The surface that the binder covers is a long, mostly helical face of the nucleoporin Nup54 alpha-helical domain-containing protein from Aureobasidium. Leucines and a few aromatic rings run along it, interspersed with charged side chains, many of them arginines. The binder, an 84-residue miniprotein, lays two helices joined by a loop along this face. All structures and binding outcomes described here come from a model, and none has been measured.

Target sequence: MPAGDSSDPSTEPVAAESELSIAQMLQAIRRQDTENQRIVNSINLLLEAWQLAVFRLNTLKRRLEAWHPGELDAENVDLDHLARLTRVVQADKYEGDLLSAIMRRIRRLSGTVDELEQLAVKLKTKARADGDSEVRDFAQETEDRMKECHMEAKRITEQIITQREEIMDGL

Starting binder sequence: MTTKEAVKKIIELLEELVEEIEEVLEVLAVGDEEADDSEETMEDEEEAFEKVFEALDELEEALAKMGLGGDFEFLANASSSSRR

Predicted complex (target, then binder):
Amino acid sequence: MPAGDSSDPSTEPVAAESELSIAQMLQAIRRQDTENQRIVNSINLLLEAWQLAVFRLNTLKRRLEAWHPGELDAENVDLDHLARLTRVVQADKYEGDLLSAIMRRIRRLSGTVDELEQLAVKLKTKARADGDSEVRDFAQETEDRMKECHMEAKRITEQIITQREEIMDGL
Amino acid sequence: MTTKEAVKKIIELLEELVEEIEEVLEVLAVGDEEADDSEETMEDEEEAFEKVFEALDELEEALAKMGLGGDFEFLANASSSSRR
Repeated sequence: MPAGDSSDPSTEPVAAESELSIAQMLQAIRRQDTENQRIVNSINLLLEAWQLAVFRLNTLKRRLEAWHPGELDAENVDLDHLARLTRVVQADKYEGDLLSAIMRRIRRLSGTVDELEQLAVKLKTKARADGDSEVRDFAQETEDRMKECHMEAKRITEQIITQREEIMDGL
Repeated sequence: MTTKEAVKKIIELLEELVEEIEEVLEVLAVGDEEADDSEETMEDEEEAFEKVFEALDELEEALAKMGLGGDFEFLANASSSSRR
């Protein structure tokens, strides 16, 4: 019997009724890792931009406030307009909207990390039943990475909340 | 440059800064609405933030030039003049 060109190795649609094969789970994990990496990159971009923008806006506020100390005569009507604009630039709405955008992306990451963790647990269970220690170890490593991602997402969330509270208090 | 002219220039630059900040928020809202984390969406968001940083640069430069010619100690001395 010629062993070449077995048509089974390239596709495994027979598991479509209810269960994924090990090969299908591995493929799903690889796809989901790529998606998670894109989300992580987006969060890192926003975190860096957020931190820099907040720092520069607060520095600007301090310079504008020092520019017109109370010892100068405030006859110029434009000084009142400047004071109003300074409050608008630092208004909680703008900072809150930026924070909300970042938090929505972190929530999206947490959801996709949860899905990948669940898939890794399923793969580990199937690999254990099949006696495939190599796949089991890969699934365990995947599960561990997702737990670390989850904890990192929580740390970033707390960092952002703390930084926002410090901005609101220290200003 | 008079104090009135300096204030007017700073107001104009602040208005530009506010507009660029609002543009960032619009770009982020579009990305979130579509749940799109693609490289192209990231580039649009980077460009929006770059415009905010350019507006901040321009405003900080204007303040630095006015602080050197203004009627108060430089902005680095702000803590000594307004908080006491």

Each design is made from the best one so far, called the baseline, and is judged against it.

## Design 1: Asp57 and Glu60

With tyrosine in place of Asp57 and arginine in place of Glu60, both in the binder's second helix, the design comes out far behind in the prediction. In the baseline, both acids form salt bridges with the target's Arg56. The variant cannot be placed reliably, so its contacts are unknown. Removing the acids and bringing a positive charge near Arg56 is a plausible cause, though the two edits cannot be judged separately.

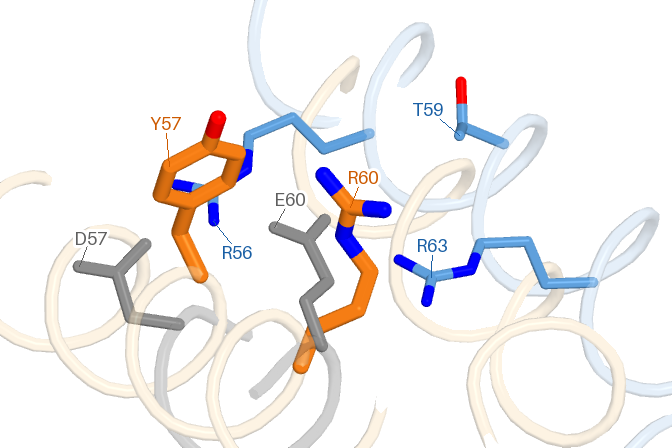
Arginine in place of Glu60 and tyrosine in place of Asp57, laid onto the earlier pose, with old side chains gray, new ones orange, and target Arg56, Thr59 and Arg63 blue. These views use one predicted model apiece and draw its polar contacts as dashes; the description keeps to bonds found in a majority of the models.

## Design 2: Glu15

Arginine in place of Glu15, in the first helix, leaves the prediction about level, and the baseline stands. The glutamate rests against the target's Leu85, whereas the arginine finds no lasting partner. Tolerance of a charge reversal suggests that this contact contributes little.

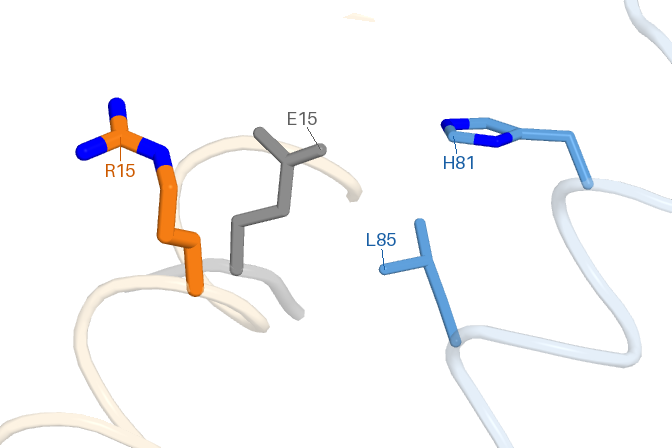
Arginine in place of Glu15, near target His81 and Leu85.

## Design 3: Thr3, Leu56 and Leu68

This design has glutamate in place of Thr3 and phenylalanine in place of both Leu56 and Leu68. It is more likely to bind, by the model, and becomes the baseline.

In the second helix, Leu56 meets only the target's Arg56, while the larger ring also reaches Leu57 and Leu60. The other two positions start without steady partners. Now Glu3, early in the first helix, lies against the target's Leu72, and Phe68, just past the second helix, grazes its Arg63. Meanwhile, binder Ala6 and Ile21 lose touch with target Trp67 and Leu57, respectively. Broader nonpolar coverage by Phe56 could explain the gain, but no edit is tested alone.

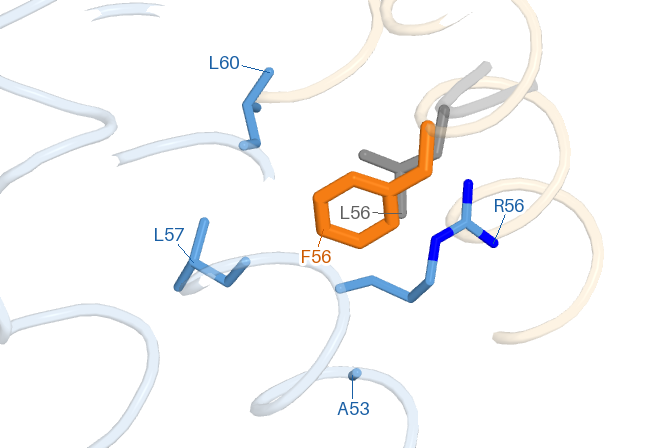
Phenylalanine in place of Leu56, with target Ala53, Arg56, Leu57 and Leu60.

## Design 4: Met66

Leucine in place of Met66, late in the second helix, makes no appreciable difference to the prediction and is not kept. Both side chains lean on the target's Trp67, whose ring appears to accept either nonpolar partner.

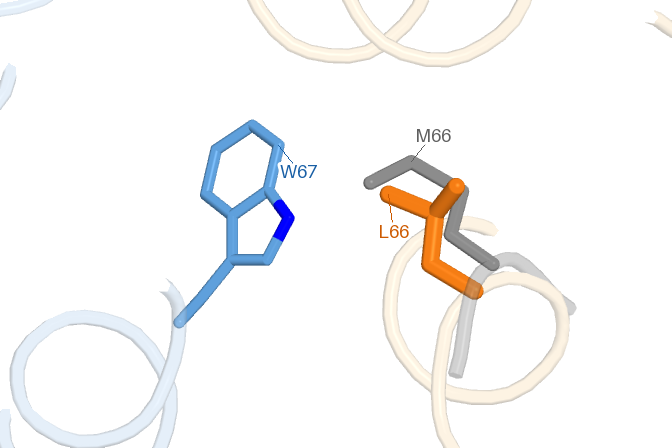
Leucine in place of Met66, beside target Trp67.

## Design 5: Val7 and Leu28

Isoleucine in place of Val7 and tyrosine in place of Leu28 make the design far less likely to bind, by the model. The original residues sit toward opposite ends of the first helix, Val7 among the target's Trp67, Leu72 and Val77, and Leu28 against its Leu46 and Ala101. Both replacements are larger and may crowd these sites, but the variant yields no dependable structure in which to check.

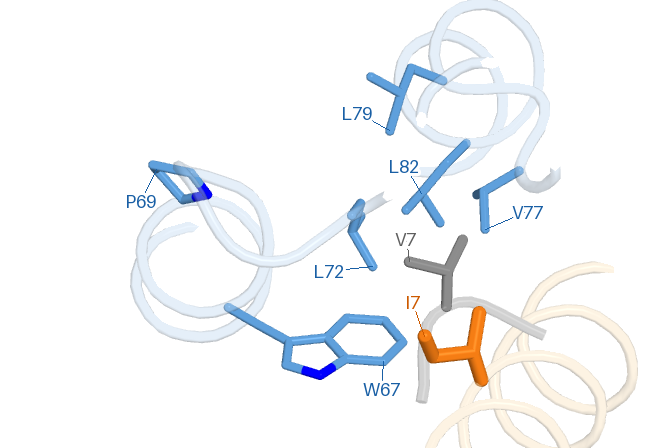
Isoleucine in place of Val7, with target residues including Trp67, Leu72 and Val77.

## Design 6: Asp37

With phenylalanine in place of Asp37, in the connecting loop, the design comes out ahead in the prediction, and the edit is carried forward. The aspartate touches the target's Ile39 and forms a salt bridge with its Arg108. The ring gives up that bridge and settles against Ile39, Arg105 and Arg108. Nearby, the backbone of binder Leu28 gains a hydrogen bond to Arg105, while binder Ala35 loses its contact with Arg108.

Arginine offers a hydrocarbon stem and a flat guanidinium group as well as a charge. Covering such surfaces seems to be worth more here than the ion pair.

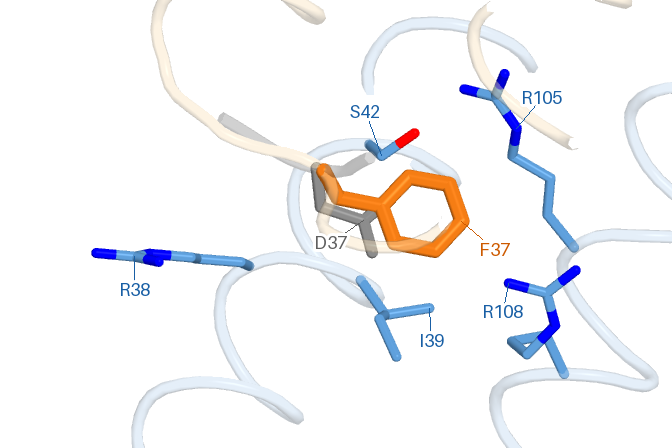
Phenylalanine in place of Asp37, with target residues including Ile39, Arg105 and Arg108.

## Design 7: Leu25 and Phe68

Glutamate in place of Leu25, together with isoleucine in place of Phe68, gives a design that the model finds more likely to bind. Both edits enter the baseline.

Leu25, in the first helix, lies against the target's Tyr94, Asp97 and Leu98. Glu25 forms a salt bridge with the target's Lys93, although it stays close to the like charge of Asp97. Ile68 retains the phenylalanine's contact with target Trp67 and adds a backbone hydrogen bond to Arg63. The first helix also adjusts: Glu3 trades target Leu72 for Pro69, Val7 picks up target Pro69 and Asp78, and Glu22 lets go of Tyr94. The new polar contacts may outweigh the losses, but either edit could be responsible.

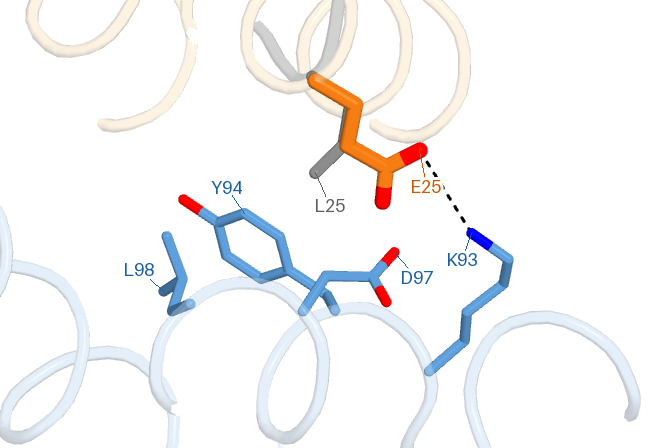
Glutamate in place of Leu25, with target Lys93, Tyr94, Asp97 and Leu98.

## Design 8: Glu45

Glutamine in place of Glu45, in the second helix, puts the design far behind in the prediction. The glutamate makes a hydrogen bond to the target's Ser42 and a salt bridge with its Arg105. Glutamine manages only a hydrogen bond to Arg105, and binder Met42 parts from target Leu45. Since the two side chains are nearly the same size, the loss probably reflects charge and hydrogen bonding.

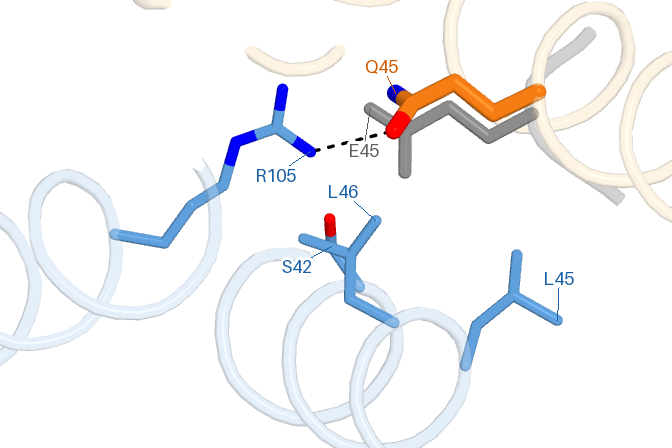
Glutamine in place of Glu45, with target Ser42, Leu45, Leu46 and Arg105.

## Design 9: Asp32

Asparagine in place of Asp32, at the end of the first helix, makes binding much less likely, by the model. The aspartate pairs with both Arg104 and Arg105 of the target. The neutral amide keeps these neighbors, with a backbone hydrogen bond to Arg104 and a hydrogen bond to Arg105, but cannot form salt bridges. Hydrogen bonds alone appear to be a poor substitute for charge here.

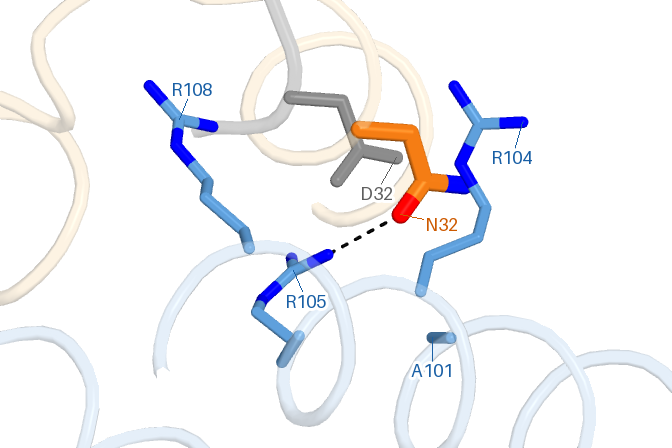
Asparagine in place of Asp32, with target Ala101, Arg104, Arg105 and Arg108.

## Design 10: Asp32, Asp36 and Leu59

Here the binder carries glutamate in place of Asp32, glycine in place of Asp36 and isoleucine in place of Leu59. It comes out behind in the prediction.

The longer acid keeps the bridge to target Arg104 but loses the one to Arg105. Glycine removes a like-charge encounter with the target's Glu35, yet only skims the surface, and neighboring binder Phe37 loses its backbone hydrogen bonds to target Glu35 and Arg38. Ile59 meets target Leu60 as the leucine does. A misplaced carboxylate or a looser loop could account for the result.

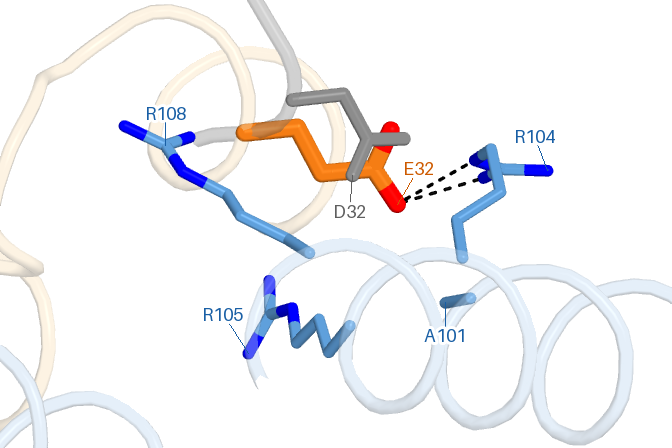
Glutamate in place of Asp32, with target Ala101, Arg104, Arg105 and Arg108.

## Design 11: Ala35, Phe56 and Leu63

Glycine in place of Ala35, methionine in place of Phe56 and glutamine in place of Leu63 together leave the design far behind in the prediction.

Gly35 lacks the alanine's backbone hydrogen bond to target Arg108. Met56 keeps the ring's contact with target Arg56 but exchanges Leu57 for Leu52, Ala53 and Tyr94. Where Leu63 rests on the target's Arg63, glutamine turns to its Leu60 and the backbone of Arg56. The whole binder shifts, and its Glu3 and Val7 leave target Pro69. With so much movement, no single edit can be blamed.

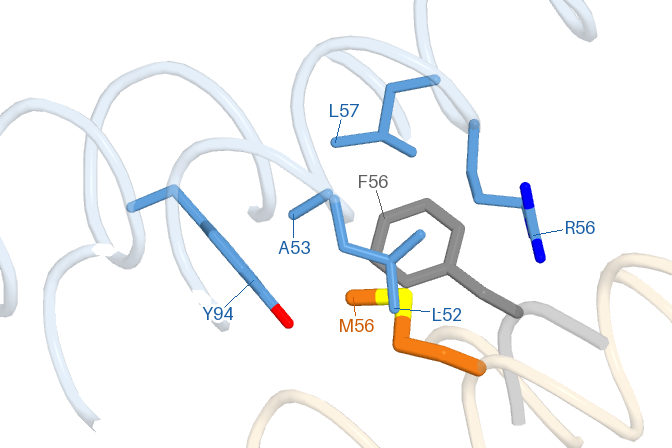
Methionine in place of Phe56, with target Leu52, Ala53, Arg56, Leu57 and Tyr94.

## Design 12: Ile21 and Val24

With leucine in place of Ile21 and isoleucine in place of Val24, both in the first helix, the model rates binding far less likely. Position 21 touches the target's Tyr94 either way, and position 24 merely brushes target Leu98 instead of Tyr94. Elsewhere, binder Val52 loses Tyr94, and binder Val7 swaps target Leu79 for Leu72. These modest changes do not readily explain so large a drop.

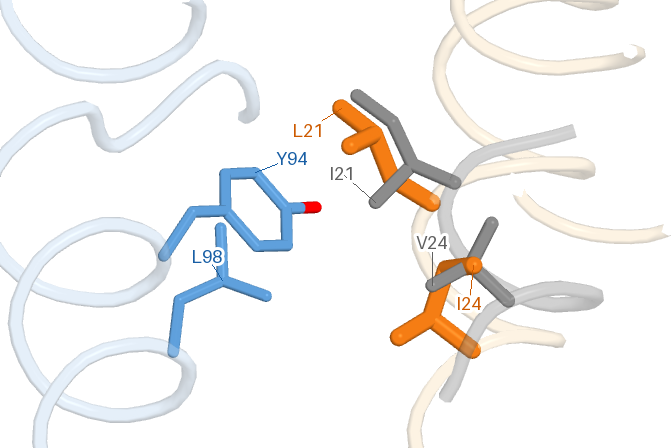
Leucine in place of Ile21 and isoleucine in place of Val24, with target Tyr94 and Leu98.

## Design 13: Leu59

Serine in place of Leu59, in the second helix, sends the design far behind in the prediction. Both residues contact the target's Leu60, but a small hydroxyl side chain presumably shields that leucine much less well. Distant contacts also change, with binder Val7 leaving target Pro69 and Asp78, so Leu59 may help to seat the helices.

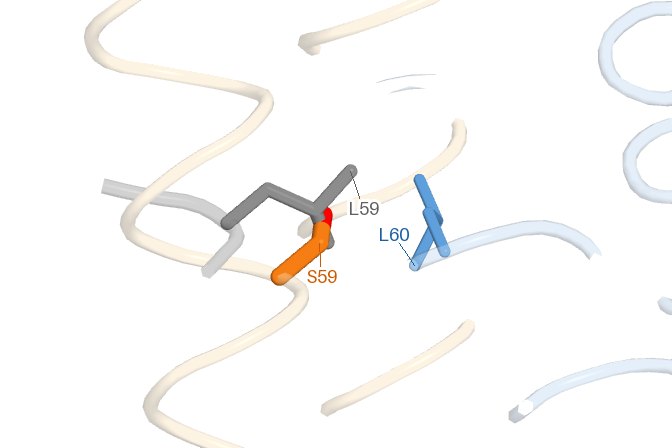
Serine in place of Leu59, beside target Leu60.

## Design 14: Glu45

A binder with aspartate in place of Glu45 is far less likely to bind, by the model. The salt bridge with target Arg105 survives, but the hydrogen bond to Ser42 disappears, as does the backbone bond from binder Gly31 to target Arg108. Glutamine preserves length and aspartate preserves charge, yet both lose the Ser42 bond, which suggests that the site needs the two properties together.

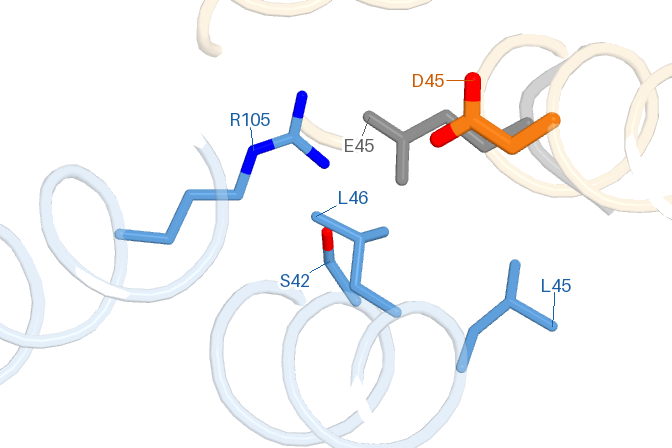
Aspartate in place of Glu45, with target Ser42, Leu45, Leu46 and Arg105.

## Design 15: Glu46 and Val52

Leucine in place of both Glu46 and Val52, in the second helix, comes out far behind in the prediction. The binder's new Leu46 makes fuller contact with target Leu45 than the glutamate does, but its Leu52 loses the valine's hold on target Tyr94. Backbone hydrogen bonds from binder Leu28 and Gly31 to target Arg105 and Arg108 also vanish. Together these losses seem to exceed the local gain.

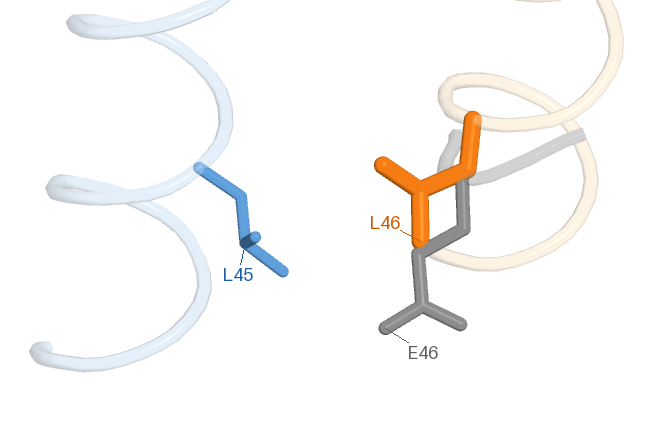
Leucine in place of Glu46, beside target Leu45.

## What the target favors

Design 7 is the best overall and comes out far ahead of the starting binder in the prediction. It differs from the start by Glu3, Glu25, Phe37, Phe56 and Ile68, of which only Phe37 is tested alone.

Final binder sequence: MTEKEAVKKIIELLEELVEEIEEVEEVLAVGDEEADFSEETMEDEEEAFEKVFEAFDELEEALAKMGIGGDFEFLANASSSSRR

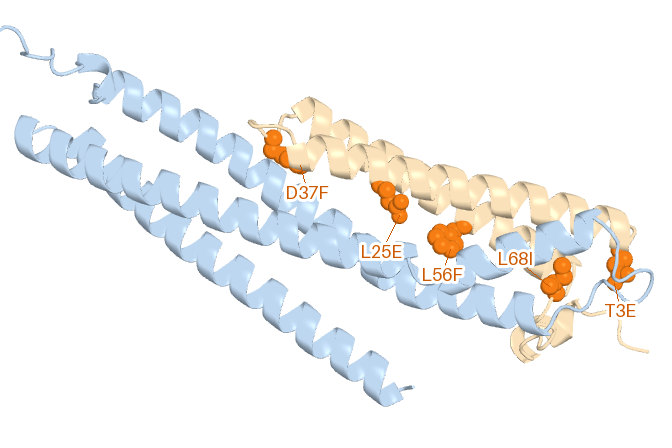
The final complex, with the target pale blue, the binder pale orange and the side chains that differ from the start as orange spheres.

The predictions favor precisely placed acids opposite the target's arginines: aspartate at binder position 32 for Arg104 and Arg105, and glutamate at 45 for Arg105 and Ser42. On less direct evidence, they also favor acids at 57 and 60 for Arg56, and at 25 for Lys93. At loop position 37, however, an aromatic ring fares better than aspartate, even among arginines.

Along the helices, the favored design matches nonpolar surface with nonpolar side chains. Binder Val7 meets target Trp67, Ile21 and Val52 meet target Tyr94, Leu28 and Phe49 meet target Leu46, and Phe56 and Leu59 cover target Leu57 and Leu60. The predictions argue against neutralizing the acids at 32 or 45, shortening the one at 45, or putting a small polar residue at 59. Paired edits that enlarge or reshape the side chains at 7 and 28, or at 21 and 24, also fare poorly, so even conservative-looking substitutions call for caution on this surface.